Nanobody design against a GFA family protein from Pseudomonadota

Target sequence: MVMSEQESRIWYGSCHCGQVKFTVITVLDKVVQCNCSICSKKGVLHHRVKPEQFQLLQGQEALQLYQFDTKEAKHWFCRHCGIHPFSNPRAAPDMISINVCCLDDFELDMVKPEVIPFDGRNWEAAVAKLNQQLNF

Starting nanobody, numbered sequentially along the chain: QVQLQESGGGLVQPGGSLRLSCAASGSISSLNLVGWYRQAPGKQRELVAAIFRLGFLEYADSVKGRFTISRDNAKNTVYLQMNSLKPEDTAVYYCTASRPGELGFYWGQGTQVTVSS

This is the structural model for those sequences.
């Protein structure tokens, strides 16, 4: 079967209060569901992109950084509404991990991305497989 | 590290046109965003038009069909052609740039556009 060619599109994202706004230019084909302590509490589905695919449009002043433990991952949240719209993941600190639920037009049953489980509680054992699955 | 200098602002009657120019100190082809934001008195700065690195364009709804953004990579210059101007377009217009991997923006000094009815 010949697969259809898919093209990148622009996605618009925001926090809940609207002070943080951004764009992501991507083919939203894969999301990662991590079971680590912070991702479990966020309830997040991640989509990883390169820096040139991500652009903050407003709200730099509303963003606040949270780090813990090894302080390798950077968790960005809106200090006004508490939403975590994106992060720099520990597995790829020069990349951006998008909370796809913050994308304004995202509906899981319409987009139907491949959901890749990641055992973040056993990070060292799992990270090489994750990077291979994401082709980064 | 990116220095931006705007020109072309001024006073114009409703229905008139202006063309804004922005000269950048370095290559604009490698920037994540080049574009224009504006700020009217008493309002927050808002996006007017932008060119993203991968060629996508964005316009505020209020300017679609009237404004056109373009660039000349050889001259490191970004343009905003503003047609059918309205009093609501009165603002300081800022040339803006962003680099990949940075959350912050580089801003020009701004140029005043006044549309007087």
């Amino acid at each position: 079967m010949v697969m259809s060619e898919q093209e990148s599109r622009i996605w618009y994202g925001s926090c809940h209060c609207g002070q943080v706004k951004f764009t992501v230019i991507t083919v939203l084909d894969k999301v990662v569901q991590c079971n680590c302590s912070i991702c479990s509490k966020k309830g997040v589905l991640h989509h990883r992109v390169k820096p040139e695919q991500f652009q903050l449009l407003q709200g730099q002043e509303a963003l606040q950084l949270y780090q813990f433990d090894t302080k390798e991952a950077k968790h960005w949240f809106c200090r006004h509404c508490g939403i975590h719209p994106f992060s720099n993941p520990r597995a790829a600190p020069d990349m951006i991990s998008i909370n796809v639920c913050c994308l304004d037009d995202f509906e899981l049953d319409m987009v139907k991305p491949e959901v890749i489980p990641f055992d973040g509680r056993n990070w060292e054992a799992a990270v090489a497989k994750l990077n291979q699955q994401l082709n980064f | 590290q990116v220095q931006l200098q705007e020109s072309g602002g001024g006073l114009v009657q409703p229905g008139g046109s202006l063309r804004l120019s922005c000269a950048a100190s370095g290559s604009i082809s490698s920037l994540n965003l080049v574009g224009w934001y504006r700020q009217a008195p008493g309002k927050q700065r808002e996006l007017v038009a932008a060119i993203f690195r991968l060629g996508f364009l964005e316009y505020a709804d209020s300017v679609k069909g009237r404004f056109t953004i373009s660039r000349d990579n050889a001259k490191n210059t970004v343009y905003l052609q503003m047609n059918s101007l309205k009093p609501e377009d009165t603002a300081v217009y800022y040339c803006t740039a962003s680099r990949p991997g940075e959350l912050g923006f580089y801003w020009g000094q701004g140029t005043q556009v006044t549309v007087s009815s």

All structures and binding outcomes here were computed, and none was measured.

1. Gly104Ser changed a CDR3 glycine that only grazed target Gln60. In this mutant, the predicted interaction with the target was strengthened, and it became the baseline. Serine still only grazed Gln60, but neighbouring binder Leu103 gained contact with target Phe54 and Phe86. Replacing the flexible glycine may have settled the loop against these aromatic residues.

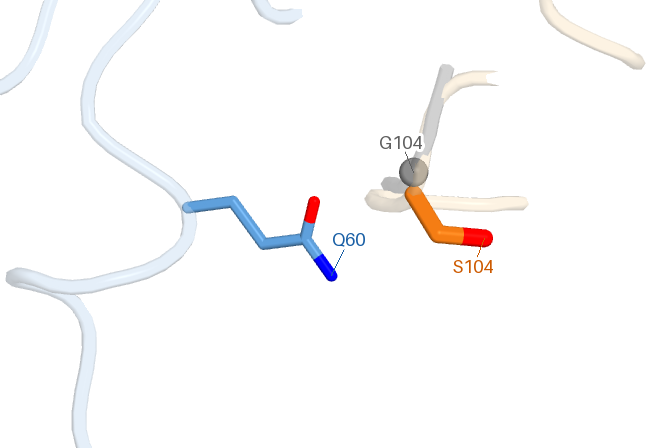
Gly104Ser beside target Gln60, with the old side chain in gray, the new one in orange and target residues in blue. In every panel, a dashed line is a polar contact in that particular model; the text follows the consensus of the predictions, so the two can differ.

2. Ser98Arg replaced a CDR3 serine that hydrogen-bonded to target Gln55. The binder was predicted to be far looser than the baseline, and the change was dropped. No reliable bound arrangement emerged, so new contacts could not be assigned. A long side chain probably did not fit the space that serine occupied.

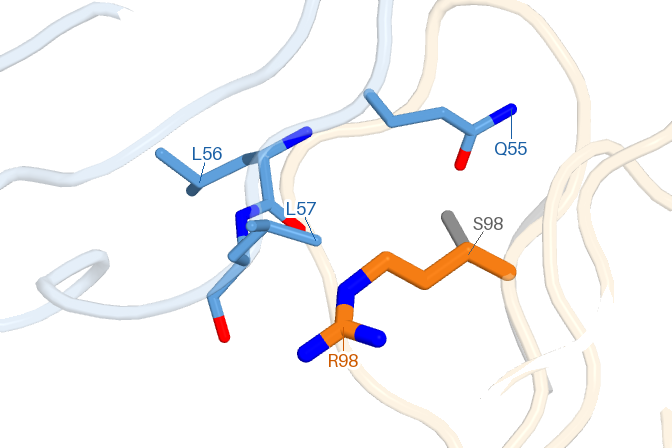
Ser98Arg with target Gln55, Leu56 and Leu57.

3. Phe105Ser replaced a CDR3 ring that lay against target Leu56 and Leu57. This sequence bound far more loosely in the prediction and was set aside. Serine only brushed target Gln55 and Leu56, and binder Phe52 and Leu54 lost contact with target Ile25. A small polar group was probably a poor neighbour for the target's leucines, even though binder Ser104 gained a hydrogen bond to target Gln60.

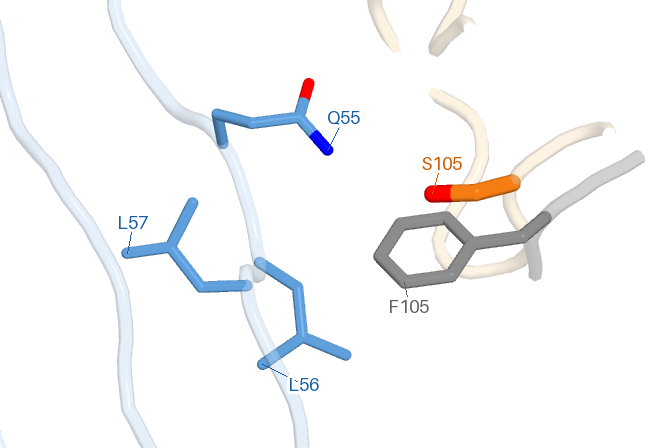
Phe105Ser with target Gln55, Leu56 and Leu57.

4. Leu103Pro changed the CDR3 leucine that rested on target Phe54, Leu56, Trp76 and Phe86. The modelled interaction was weakened, so leucine stayed. Proline retained only Trp76. New hydrogen bonds from the loop's backbone to target Pro51 and Gln60 apparently could not make up for a side chain too short to cover this hydrophobic patch.

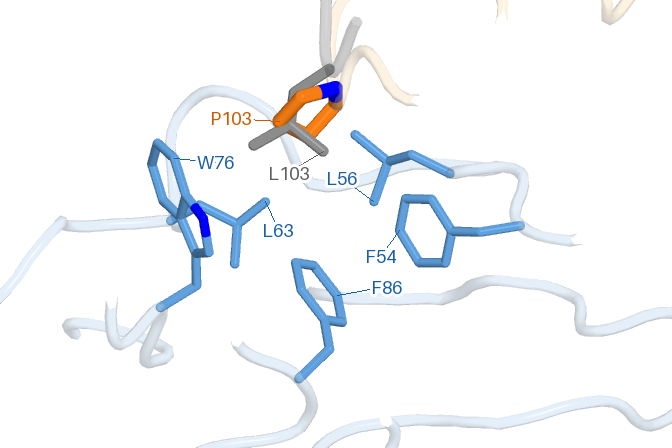
Leu103Pro with target Phe54, Leu56, Leu63, Trp76 and Phe86.

5. Phe105Leu returned to the ring lying against target Leu56 and Leu57. The binder was predicted to be tighter than the baseline, and the change was carried forward. Leucine made only glancing contact with target Gln55, Leu56 and Leu57, while binder Ser104 gained a hydrogen bond to target Gln60. The shifts elsewhere matched those of Phe105Ser, so contacts did not explain the opposite outcomes. The position may need a nonpolar side chain without needing a ring.

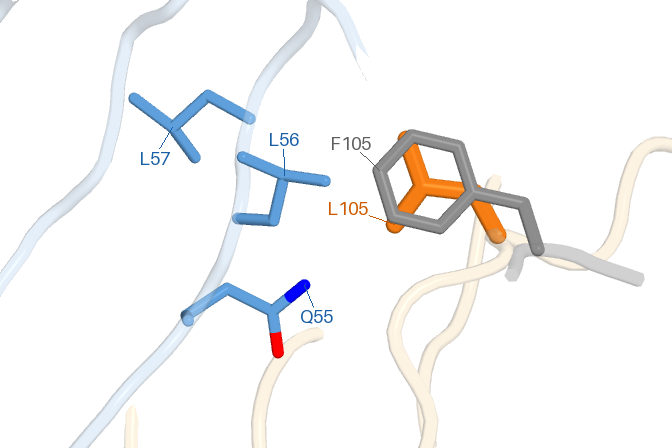
Phe105Leu with target Gln55, Leu56 and Leu57.

6. Phe56Ala removed a CDR2 ring that sat on target Arg9, Ile10 and Ile25. The sequence was computed to bind far more loosely and was not kept. Alanine scarcely reached Ile25 and left the others, suggesting that the ring's broad cover of these strand residues mattered.

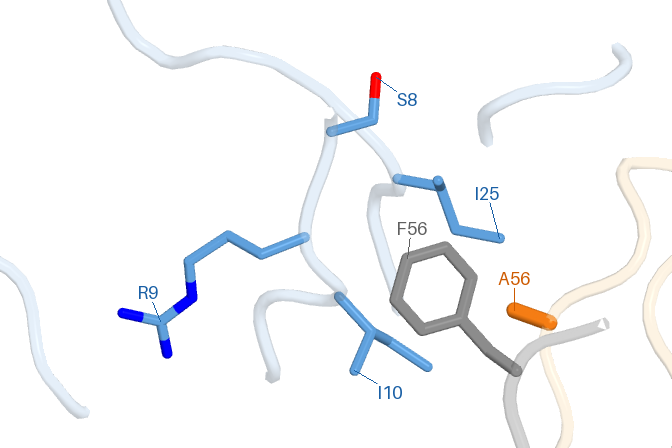
Phe56Ala with target Ser8, Arg9, Ile10 and Ile25.

7. Pro100Asp replaced a CDR3 proline in contact with target Pro51 and Glu52. The predicted interaction was weakened, and proline was retained. Aspartate left Pro51 and lay against Glu52, bringing negative charges together. Repulsion was a likely cost, perhaps along with the loss of proline's rigidity.

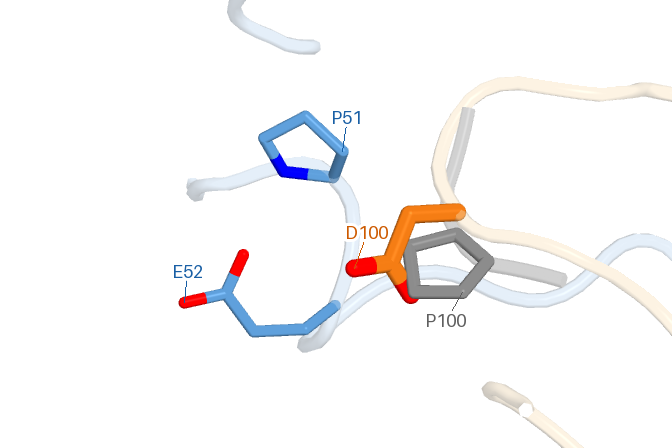
Pro100Asp with target Pro51 and Glu52.

8. Phe56Leu put a branched aliphatic side chain in place of the ring on target Arg9, Ile10 and Ile25. The binder was expected to be much looser than the baseline, which stood. Leucine kept both isoleucines but lost Arg9. Hydrophobicity alone seemed insufficient, pointing to a need for the ring's size or flat shape.

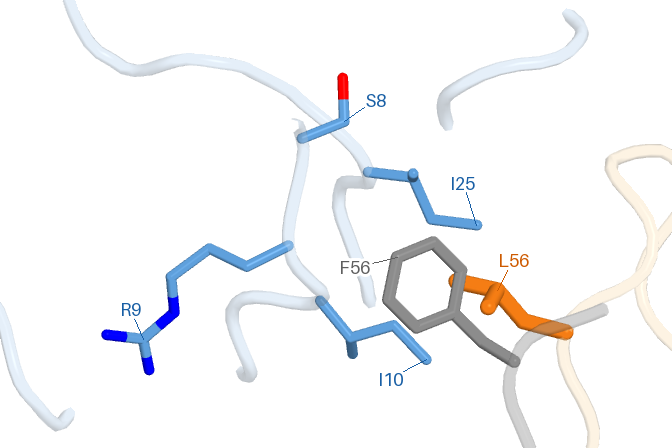
Phe56Leu with target Ser8, Arg9, Ile10 and Ile25.

9. Glu58Leu changed a CDR2 glutamate that lay against target Tyr12 and hydrogen-bonded to it. This sequence bound more tightly in the prediction and became the baseline. Leucine kept the contact without the hydrogen bond, and binder Phe52 and Leu54 regained target Ile25. A shorter side chain may have let CDR2 seat better on the target's strands.

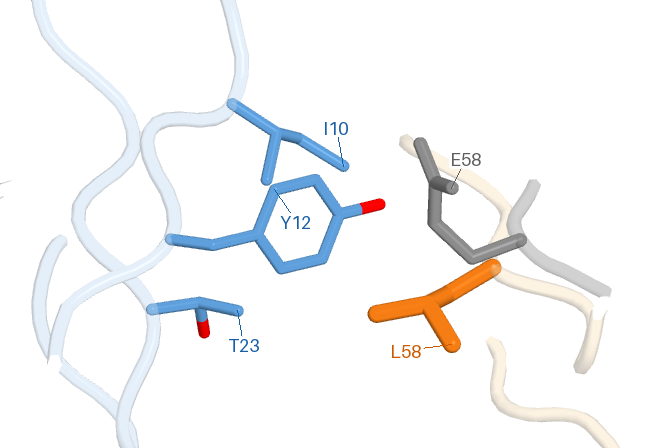
Glu58Leu with target Ile10, Tyr12 and Thr23.

10. Pro100Phe replaced the proline, which now rested on target Pro51. The modelled interaction was greatly weakened, and the change was discarded. Phenylalanine touched both Pro51 and Glu52, but binder Leu103 lost target Phe86. Since aspartate had also scored below proline, the compact, rigid residue may have been holding CDR3 in a favourable shape.

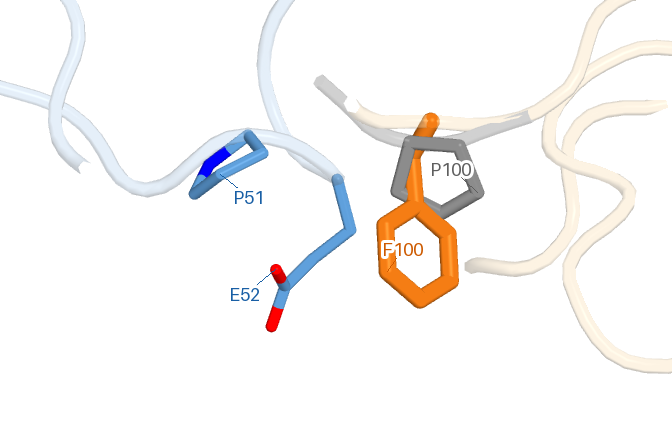
Pro100Phe with target Pro51 and Glu52.

11. Leu103Phe enlarged the side chain that touched target Leu56, Gln60, Trp76 and Phe86. The binder was predicted to be on par with the baseline, so leucine stayed. The ring kept those partners and also reached target Phe54 and Leu63. The patch seemed to accept either large hydrophobic residue, with no clear benefit from the extra reach.

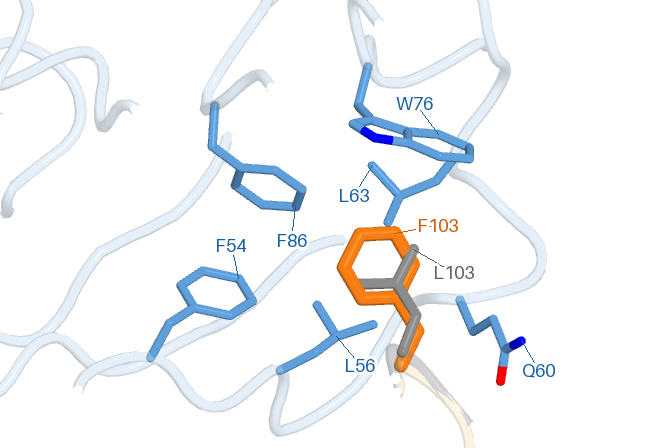
Leu103Phe with target Phe54, Leu56, Gln60, Leu63, Trp76 and Phe86.

12. Ser98Leu put a nonpolar side chain in place of the serine hydrogen-bonded to target Gln55. The sequence was computed to bind far more loosely and was dropped. As with arginine, the complex could not be modelled with confidence. Both replacements were bulkier and lacked the hydroxyl, so crowding, loss of the hydrogen bond or both could have been responsible.

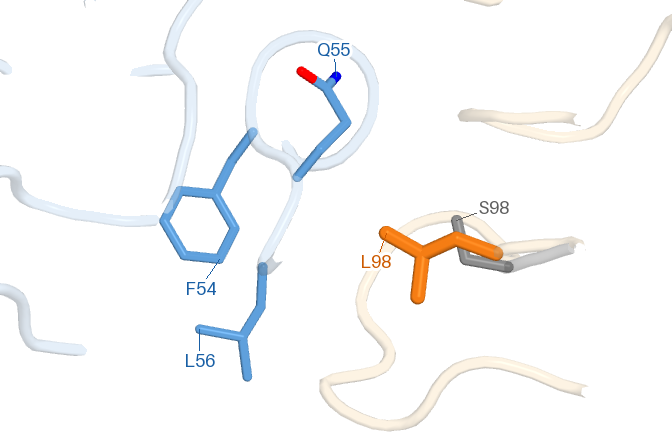
Ser98Leu with target Phe54, Gln55 and Leu56.

13. Arg53Glu reversed the charge of a CDR2 residue that lightly touched target Glu52. The predicted interaction was weakened, and the baseline was unchanged. Glutamate found no lasting partner, while binder Leu54 lost target Glu52 and binder Phe52 lost target Thr23. An acid near Glu52 probably turned a mild attraction into repulsion.

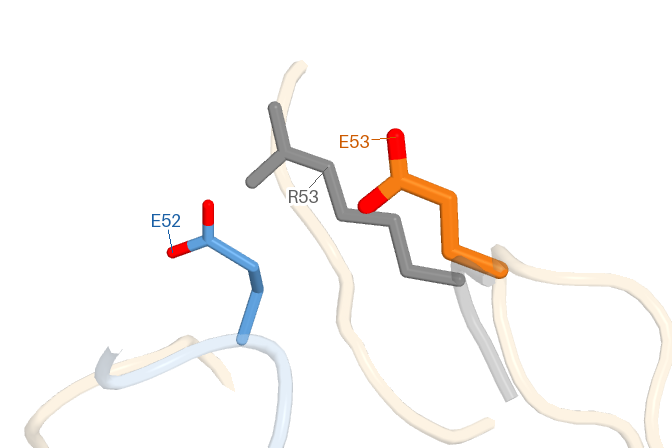
Arg53Glu with target Glu52.

14. Phe52Tyr/Arg53Lys/Leu58Asp/Arg99Tyr combined changes in CDR2 and CDR3. Binder Phe52 had lain on target Ile10, Thr23, Ile25 and Gln55, binder Arg53 had grazed target Glu52, and binder Leu58 had rested on target Tyr12. Binder Arg99 had no persistent contact. The mutant was predicted to be tighter than the baseline, and all four changes were carried forward. Tyr52 kept the old ring's partners and added a hydrogen bond to Thr23, and Lys53 settled against Glu52. Asp58 touched Ile10 and Tyr12, restoring a hydrogen bond to the latter from a side chain shorter than the original glutamate. Tyr99 stayed clear of the target. The new hydrogen bonds may have helped, but no change was tested alone, so none could be credited.

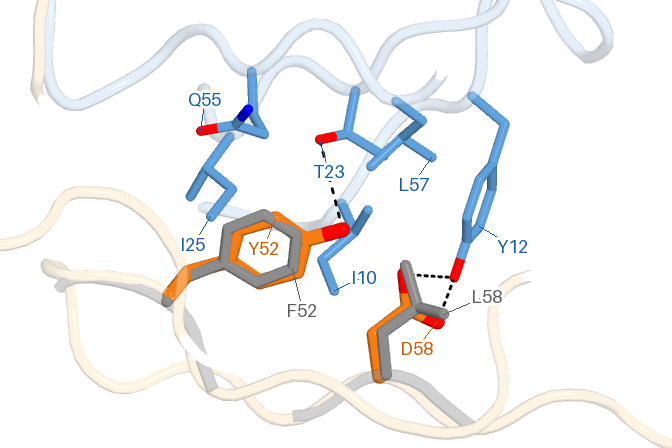
Phe52Tyr and Leu58Asp with target Ile10, Tyr12, Thr23, Ile25, Gln55 and Leu57.

15. Phe56Tyr added a hydroxyl to the ring, which now lay on target Ser8, Ile10 and Ile25. The sequence bound with about unchanged tightness in the prediction, and phenylalanine was kept. Tyrosine held both isoleucines but lost Ser8. Set beside alanine and leucine, this suggested that the aromatic ring was the useful feature.

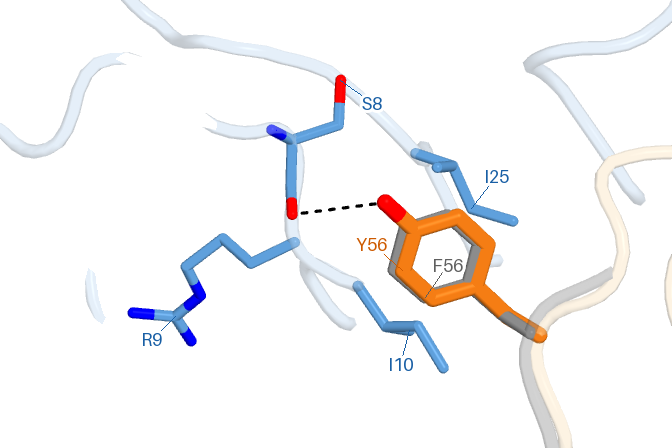
Phe56Tyr with target Ser8, Arg9, Ile10 and Ile25.

The best design was mutant 14, which differed from the start by Phe52Tyr/Arg53Lys/Glu58Asp/Arg99Tyr/Gly104Ser/Phe105Leu. It was predicted to bind far more tightly than the starting nanobody, with a confidently modelled interface.

Final sequence: QVQLQESGGGLVQPGGSLRLSCAASGSISSLNLVGWYRQAPGKQRELVAAIYKLGFLDYADSVKGRFTISRDNAKNTVYLQMNSLKPEDTAVYYCTASYPGELSLYWGQGTQVTVSS

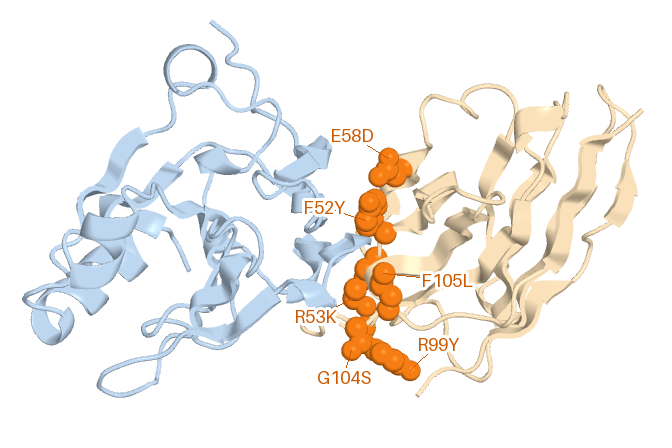
The final complex, with the target in pale blue, the binder in pale orange and the side chains that differ from the start as orange spheres.

The predictions favoured a binder that covered two hydrophobic patches and made small polar contacts between them. On target Ile10 and Ile25, they favoured an aromatic ring at binder position 56, with Tyr52 alongside. On target Leu56, Trp76 and Phe86, they favoured leucine or phenylalanine at binder position 103. In between, binder Ser98 hydrogen-bonded to target Gln55 and Pro100 rested on target Pro51. Binder Asn32 and Tyr37, never varied, added hydrogen bonds to the target backbone at Phe54 and Leu57.

At the edges, the predictions favoured binder Ser104 near target Gln60, leucine at 105, and a positive residue over an acid at 53, facing target Glu52. Against target Tyr12, binder position 58 did well as leucine, or as aspartate within the combined mutant. They disfavoured bulk at binder position 98, non-aromatic residues at 56, replacing Pro100, proline at 103, serine at 105, and negative charge near target Glu52.